Side-chain substitutions in an antibody Fv against a BMC domain-containing protein

The target is a BMC domain-containing protein from Bacillales.

Target sequence: MREALGMVETIGMTAAIRAADMMIKCAYIEVAGFEKSGAGYVTVLIKGSTASVQAALEIGEEEAGRTGQIIAVHAINNPYEGIRSLIPVDRMENEDEEL

Starting Fv: VH: QVQLVQSGAEVKKPGASVKVSCKAFGYTFTDYAIHWVRQAPGQGLEWVGWIVISSGFTNYAQKFQGRVTMTRDTSISTAYMELSRLRSDDTAVYYCARRDSDNLALDIWGQGTMVTVSS VL: DIQMTQSPSSVSASVGDRVTIACRASESVSFILNWYQQRPGKAPQLLIYAADTLESGVPSRFSGSGSGTDFTLTINSLQPEDFATYYCQQSLRTPYTFGGGTKLEIK

Predicted starting complex, target first:
């Protein structure tokens, strides 16, 4: 099964790490990575089934929002499967907010 | 004071089982996960697995799958690791450690429990 | 599994020296890389998390750097208490593997 992708962008590393920890504990997802920017923003990248990614994003947004440090939440849910196999993971992880 | 206190040293024969306890003090036990890490004499650290205390969810390194069971009793703030079908290369110090949600690192470690497996 | 390779496996140094220890991951772990110090007969202690952030109470002579697959622990101006074994660990994905360790011995 092809995996959906999710992103939670936060202000600061602590908010990103807390979001990731809560998502791992509460949803069946895998953390694909963290990306830092030069402005102190951190993005957590996750993958899993569409349902698991959606549940995890809600949990991560709630946890990051507790500190008031959330920037963005994005999902790339269930694109055409043929198209997904042609899209490199690195490009999707470069935080293209246009889906 | 935040600490993890482990049960005492054990001497076992090959084929037996051992159950190590790890009691938490000074923090809310159910808010964290407990990891188990072992170290054979003169060797490095080896991750055995973890348990999410609130849910009881576990994840084990593949080499221990089928031989290790991690449990907890939240009423006495204690985690357990049981290793079965012991062999001589299971001789090691077994540590429990708490994972900090703020840094995803093992910030508090128990004192270690020596398990010796000899014929 | 993500394999963690440390080098060197041991190093001899004198008080006041600068020591650098390398850790390499078999695949990217982003910046989710921890360093631990273990003195003989003691449990490990957290030194550095998230590649470069010192744990509370850790002296500023310790520093970490790196991201992705290549990481470094540096100890500036070694003190007698720094002679120990150092381990890296990735904590991105299970199993949360450790490096093989680097034993720092007094020359």
């Amino acid at each position: 099964m092809r995996e959906a992708l999710g992103m939670v962008e936060t202000i600061g590393m602590t908010a990103a790490i807390r979001a990731a920890d809560m998502m791992i504990k509460c949803a069946y997802i895998e953390v694909a990575g963290f990306e830092k920017s030069g402005a102190g923003y951190v993005t957590v990248l996750i993958k899993g089934s569409t349902a698991s990614v959606q549940a995890a994003l809600e949990i991560g947004e709630e946890e990051a929002g507790r500190t008031g440090q959330i920037i963005a939440v994005h999902a790339i849910n269930n694109p055409y499967e043929g198209i997904r196999s042609l899209i490199p993971v690195d490009r999707m992880e470069n935080e293209d907010e246009e889906l | 004071q935040v600490q993890l206190v482990q049960s005492g040293a054990e001497v076992k024969k090959p084929g037996a089982s051992v159950k190590v306890s790890c009691k938490a003090f000074g923090y809310t036990f159910t808010d964290y996960a407990i990891h188990w890490v072992r170290q054979a004499p003169g060797q490095g650290l080896e991750w055995v697995g973890w348990i999410v205390i609130s849910s009881g969810f576990t994840n084990y390194a593949q080499k221990f799958q089928g031989r290790v069971t991690m449990t907890r009793d939240t009423s006495i703030s204690t985690a357990y690791m049981e290793l079965s079908r012991l062999r001589s290369d299971d001789t090691a110090v077994y540590y429990c450690a708490r994972r900090d949600s703020d840094n995803l690192a093992l910030d508090i470690w128990g004192q270690g429990t020596m398990v010796t497996v000899s014929s | 599994d993500i394999q963690m390779t440390q080098s060197p496996s041991s190093v001899s140094a004198s008080v006041g020296d600068r020591v650098t220890i390398a850790c390499r991951a078999s695949e990217s772990v982003s910046f989710i890389l921890n360093w631990y110090q273990q003195r003989p007969g003691k449990a490990p202690q957290l030194l550095i998390y998230a590649a470069d952030t010192l744990e509370s109470g850790v002296p500023s002579r310790f520093s970490g750097s790196g991201s992705g697959t290549d990481f470094t622990l540096t100890i500036n101006s070694l003190q007698p208490e720094d002679f120990a074994t150092y381990y890296c660990q990735q904590s991105l994905r299970t199993p949360y593997t450790f490096g093989g360790g680097t034993k720092l011995e007094i020359k």

Every structure and binding outcome described here is computed, and none is measured.

The first variant changes L:Ile32 to Phe in CDR-L1. (H: and L: mark the binder's heavy and light chains, target residues have no prefix, and each chain is numbered sequentially.) The starting design cannot be placed reliably on the target, so the isoleucine has no known partners. The substitution is predicted to weaken binding. The placement of the larger, aromatic side chain is just as uncertain, and no contact explains the loss.

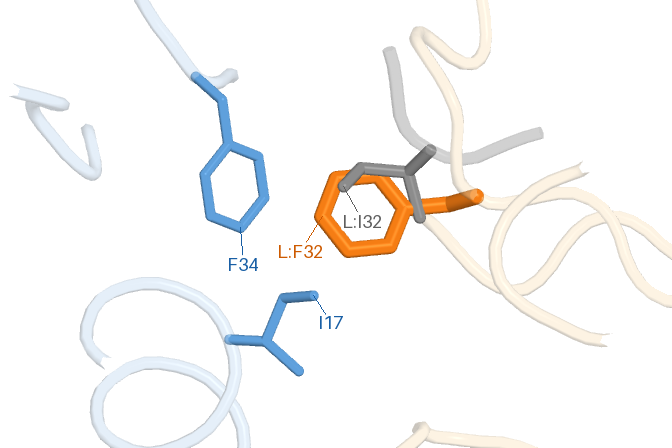
L:Ile32 to Phe beside target Ile17 and Phe34, with the old side chain gray, the new one orange and target residues blue. Dashes in these pictures mark polar contacts in a single prediction; the description keeps to bonds found in a majority of the models.

The next variant, also made from the start, changes H:Arg99 to Gln and H:Leu104 to Phe, two CDR-H3 residues whose contacts are likewise undefined. It is predicted to bind worse. Its position on the target is unresolved, and the effect of removing a charge cannot be separated from that of adding a ring.

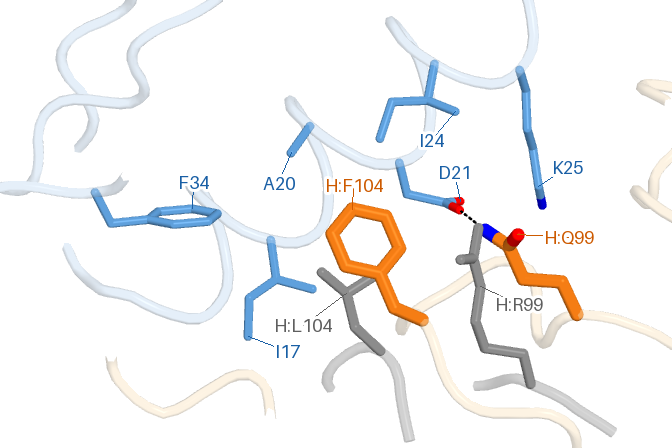
H:Arg99 to Gln and H:Leu104 to Phe, with target residues including Ile17, Asp21 and Lys25.

In CDR-L1, changing L:Phe31 to Met replaces a ring that has no assigned partner with a flexible hydrophobic chain. This is expected to reduce affinity. No dependable binding geometry emerges to show why.

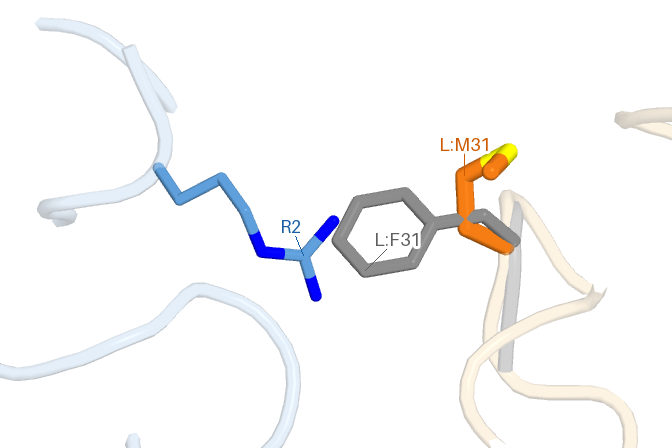
L:Phe31 to Met, superimposed near target Arg2.

H:Arg99 to Gln is then tried alone, on the same uncertainly placed starting design. The variant is inferior by the score. Glutamine's contacts cannot be read either, but replacing this arginine with a neutral amide evidently carries a cost even when H:Leu104 is untouched.

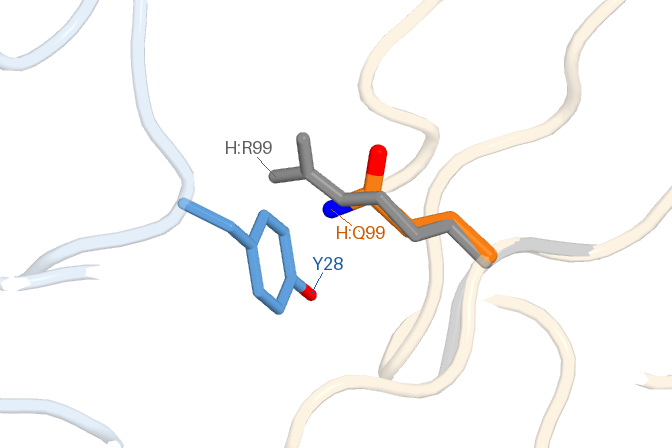
H:Arg99 to Gln, superimposed near target Tyr28.

L:Ser30 to Glu puts a longer, acidic side chain in place of a small CDR-L1 hydroxyl whose partners are undetermined. Predicted binding weakens. The complex is still too uncertain to tell whether length or charge is responsible.

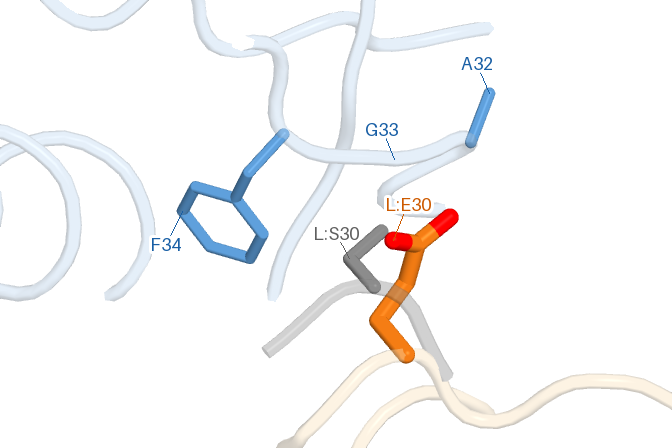
L:Ser30 to Glu, with target Ala32, Gly33 and Phe34.

H:Leu104 to Val shortens a CDR-H3 side chain, again without known contacts, while keeping it hydrophobic. The result is predicted to bind worse, so the start remains the best design so far. Valine branches closer to the backbone and has less reach, but there is no trustworthy structure against which to test that explanation.

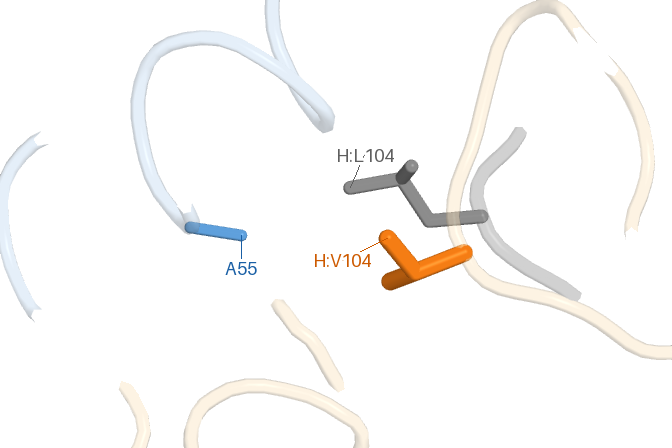
H:Leu104 to Val, superimposed near target Ala55.

In CDR-H2, H:Phe57 to Arg exchanges a ring with undefined contacts for a long, positively charged side chain. The modelled interface improves greatly. The Fv now takes a credible position, in which H:Arg57 lies against target Tyr28 and hydrogen bonds to the backbone of Ala27. Arginine can both cover an aromatic surface and donate to a backbone carbonyl, whereas phenylalanine can only do the former, which probably accounts for the gain. This variant becomes the best design so far.

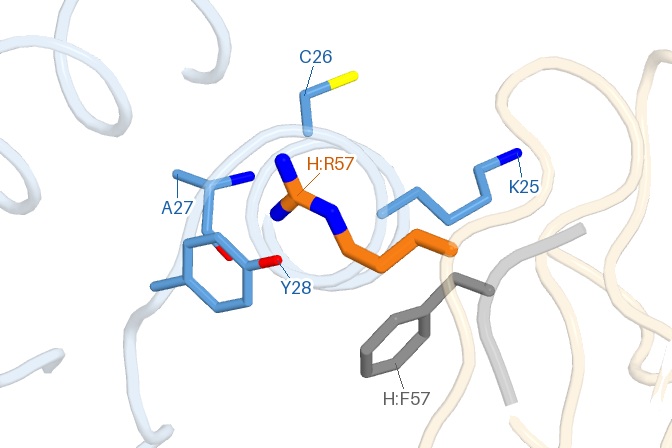
H:Phe57 to Arg, with target Lys25, Cys26, Ala27 and Tyr28.

The next substitution is L:Arg93 to Tyr in CDR-L3, where the arginine rests against target Glu30 and forms a salt bridge with it. The variant is predicted to bind far worse, and it no longer has a reliable orientation on the target. Tyrosine cannot supply the complementary charge, and its rigid ring may also fit poorly where a flexible chain lay.

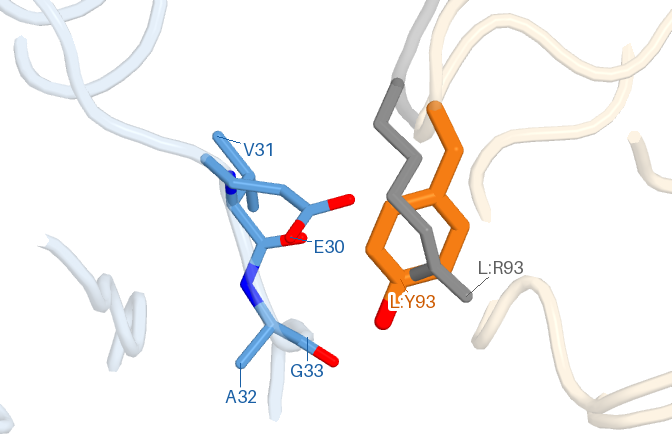
L:Arg93 to Tyr, superimposed beside target Glu30, Val31, Ala32 and Gly33.

Another variant combines H:Arg57 to Tyr with L:Arg93 to Gly, replacing the arginine that meets target Ala27 and Tyr28 and the one paired with Glu30. Together these are expected to reduce affinity. H:Tyr57 still touches Tyr28 but lacks the backbone hydrogen bond, while L:Gly93 only grazes Glu30. Either loss could matter. The penalty is smaller than for L:Tyr93 alone, which suggests that a tyrosine at that position costs more than just the salt bridge.

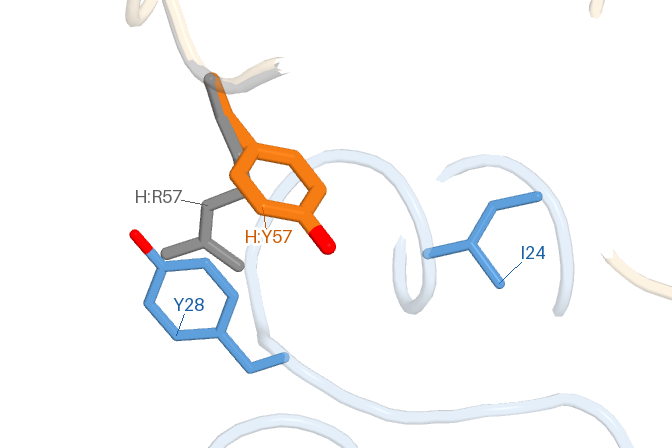
H:Arg57 to Tyr, superimposed beside target Ile24 and Tyr28.

With both arginines retained, L:Ser30 is changed to Asp. The serine sits against target Phe34 and hydrogen bonds to its backbone. Here the modelled interface deteriorates. Aspartate keeps the hydrogen bond but loses the packing. Since glutamate is also unfavorable, a strongly solvated carboxylate appears ill suited to this spot beside an aromatic residue.

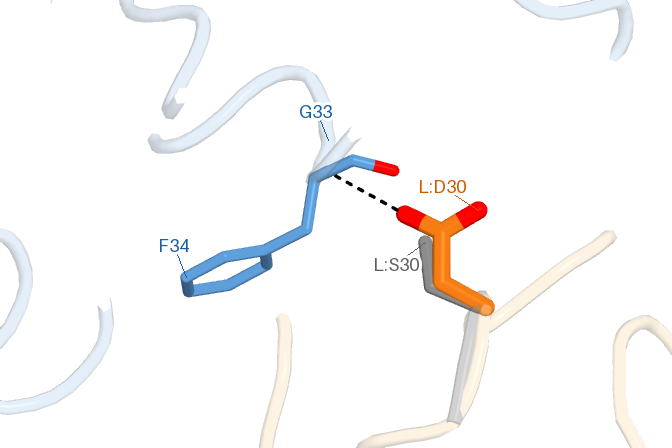
L:Ser30 to Asp, superimposed beside target Gly33 and Phe34.

H:Ser101 to Asn and L:Leu92 to Ile are introduced together. The CDR-H3 serine touches target Asp21, and the CDR-L3 leucine lies across Val31, Gly33 and Phe34 of a target strand. The pair is predicted to weaken binding severely, and the placement of the Fv becomes unreliable. Asparagine's extra bulk or isoleucine's branching next to the backbone could disturb a close fit, but this variant cannot distinguish the two.

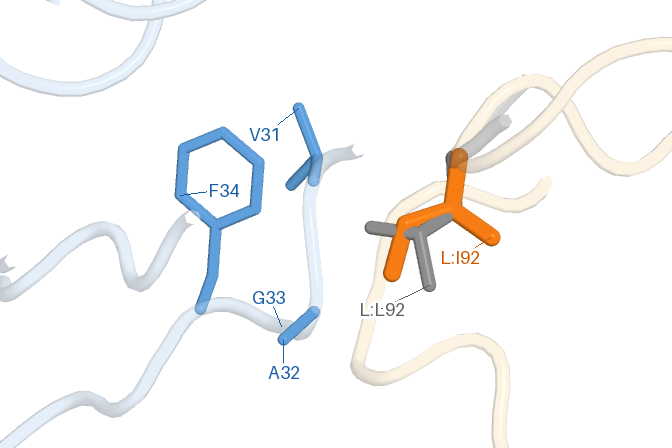
L:Leu92 to Ile, superimposed beside target Val31, Ala32, Gly33 and Phe34.

H:Asn103 to Thr alters a CDR-H3 residue that only brushes target Ile17. The variant is superior by the score and is carried forward. Threonine's contact with Ile17 is equally marginal, so the contacts do not explain the gain. A smaller side chain may simply suit the loop's conformation.

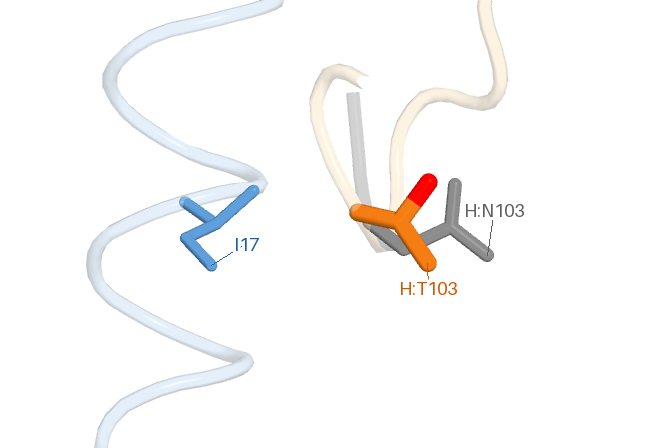
H:Asn103 to Thr, with target Ile17.

Its neighbor H:Asp102, which leans on target Arg18 and forms a salt bridge with it, is changed to Asn. Predicted binding is essentially unchanged, and the aspartate stays. Asparagine remains against Arg18 with a hydrogen bond in place of the salt bridge. Elsewhere, H:Ser101 gains a hydrogen bond to Arg18 and H:Trp50 meets Lys25, while L:Ile32 loses contact with Ile17. These gains and losses plausibly cancel.

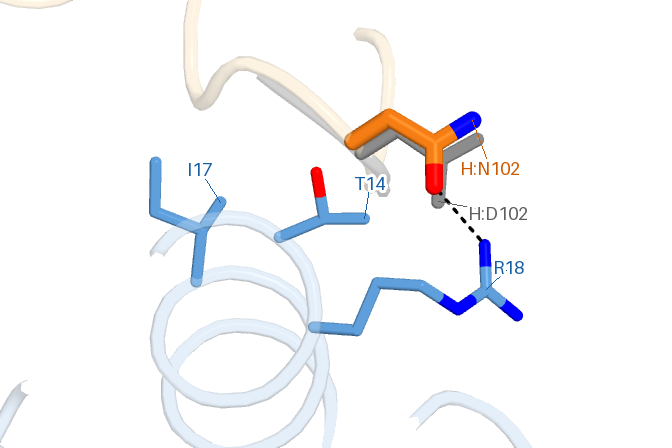
H:Asp102 to Asn, with target Thr14, Ile17 and Arg18.

L:Ile32 to Glu replaces the CDR-L1 side chain that, in the best design so far, nestles against target Ile17 and Phe34. This is expected to reduce affinity sharply. The complex is no longer well defined, so new contacts cannot be assigned. The likely cause is the cost of stripping water from a charge placed against hydrophobic side chains. The earlier result with phenylalanine suggests that shape matters here as well.

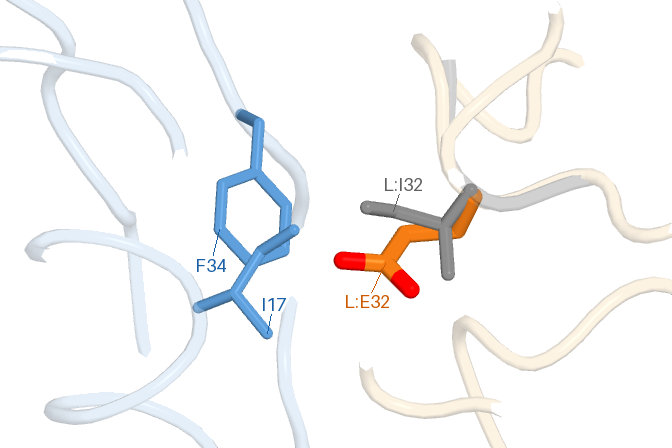
L:Ile32 to Glu, superimposed beside target Ile17 and Phe34.

H:Ser101 to Thr adds a methyl group to the serine that touches target Asp21. The modelled interface is about as good as before, and the substitution is not kept. Threonine makes the same contact, so there seems to be room for the methyl but little for it to contribute.

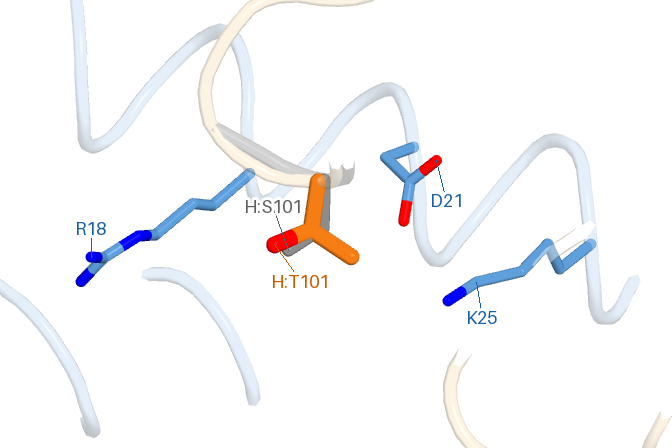
H:Ser101 to Thr, with target Arg18, Asp21 and Lys25.

The next variant pairs H:Asp31 to Pro in CDR-H1 with H:Thr103 to Ser in CDR-H3. The aspartate hydrogen bonds to target Lys25 through its own backbone, and the threonine scarcely reaches Ile17. This combination is predicted to bind better and becomes the best design so far. Proline keeps the backbone hydrogen bond and serine is just as peripheral, so these contacts offer no explanation. Proline might stiffen its loop in a useful shape, but neither substitution is tested alone.

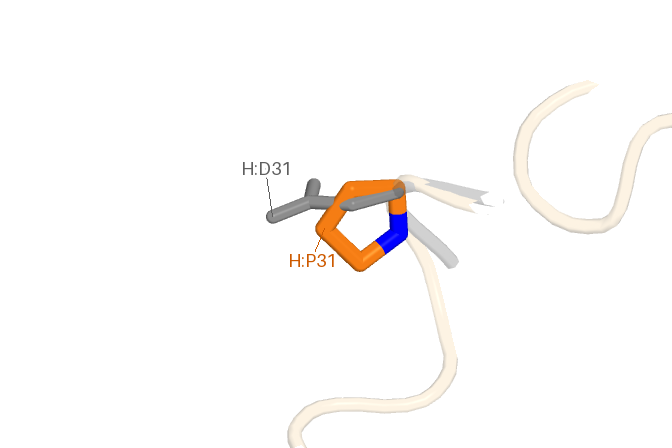
H:Asp31 to Pro, with no target residue near enough to be drawn.

H:Arg99 to Asp reverses the charge of the CDR-H3 residue that forms a salt bridge with target Asp21. The modelled interface deteriorates greatly. H:Asp99 finds a salt bridge with Lys25, but also sits close to the like charge of Asp21. In addition, H:Pro31 loses its hydrogen bond to Lys25, H:Trp50 its contact with Ile24, and H:Asp102 its packing against Arg18. Repulsion probably unsettles the neighboring loops, at a cost that the new ion pair cannot repay.

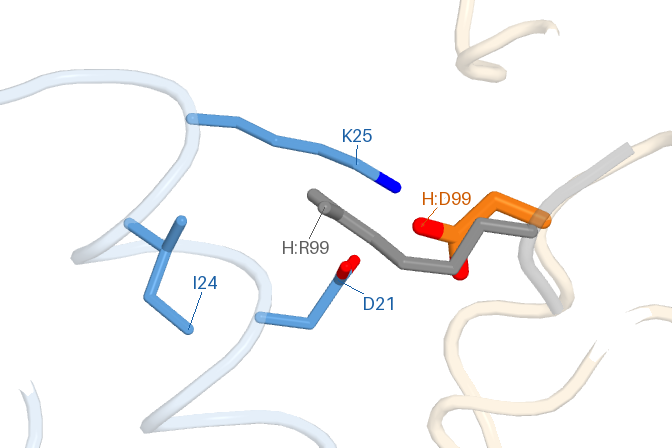
H:Arg99 to Asp, with target Asp21, Ile24 and Lys25.

The best design overall differs from the start by H:Asp31 to Pro, H:Phe57 to Arg and H:Asn103 to Ser. It is predicted to bind far better than the start, although confidence in its modelled interface is only moderate.

Final Fv: VH: QVQLVQSGAEVKKPGASVKVSCKAFGYTFTPYAIHWVRQAPGQGLEWVGWIVISSGRTNYAQKFQGRVTMTRDTSISTAYMELSRLRSDDTAVYYCARRDSDSLALDIWGQGTMVTVSS VL: DIQMTQSPSSVSASVGDRVTIACRASESVSFILNWYQQRPGKAPQLLIYAADTLESGVPSRFSGSGSGTDFTLTINSLQPEDFATYYCQQSLRTPYTFGGGTKLEIK

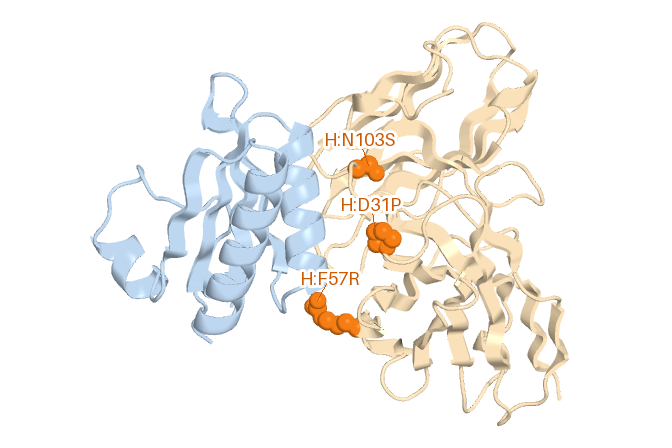
The final complex, with the target pale blue, the binder pale orange and the side chains that differ from the start as orange spheres.

Against this target, the predictions favor a binder that combines a hydrophobic patch with well-placed polar anchors. In the patch, L:Phe31 covers target Met13, Phe34, Lys36 and Val42, L:Ile32 spans Ile17 and Phe34, L:Leu92 follows the strand from Val31 to Phe34, and H:Leu104 meets Ile17 and Asp21 on a helix. The preferred side chains are aromatic at L:31 and aliphatic at the other three, with a small, neutral serine at L:30 bonding to the backbone of Phe34. H:Trp50, H:Val52 and L:Ala50 add packing against Ile24, Lys25 and Met13, respectively, though no variant tests them.

The favored anchors are arginines. H:Arg57, the source of the largest predicted gain, lies against Tyr28 and in the final design bonds to the backbone of Ile24, Lys25 and Ala27. H:Arg99 pairs with Asp21, and L:Arg93 now rests on Glu30 and Val31 while bonding to the backbone of Val31 and Ala32. There is more freedom nearby in CDR-H3, where Ser or Thr serves at H:101, Asp or Asn at H:102 opposite Arg18, and a small hydroxyl side chain at H:103. Position H:31 engages Lys25 through its backbone and accepts proline. The predictions disfavor replacing the anchoring arginines, reshaping the hydrophobic side chains tested, and placing acidic residues against Phe34 or opposite Asp21.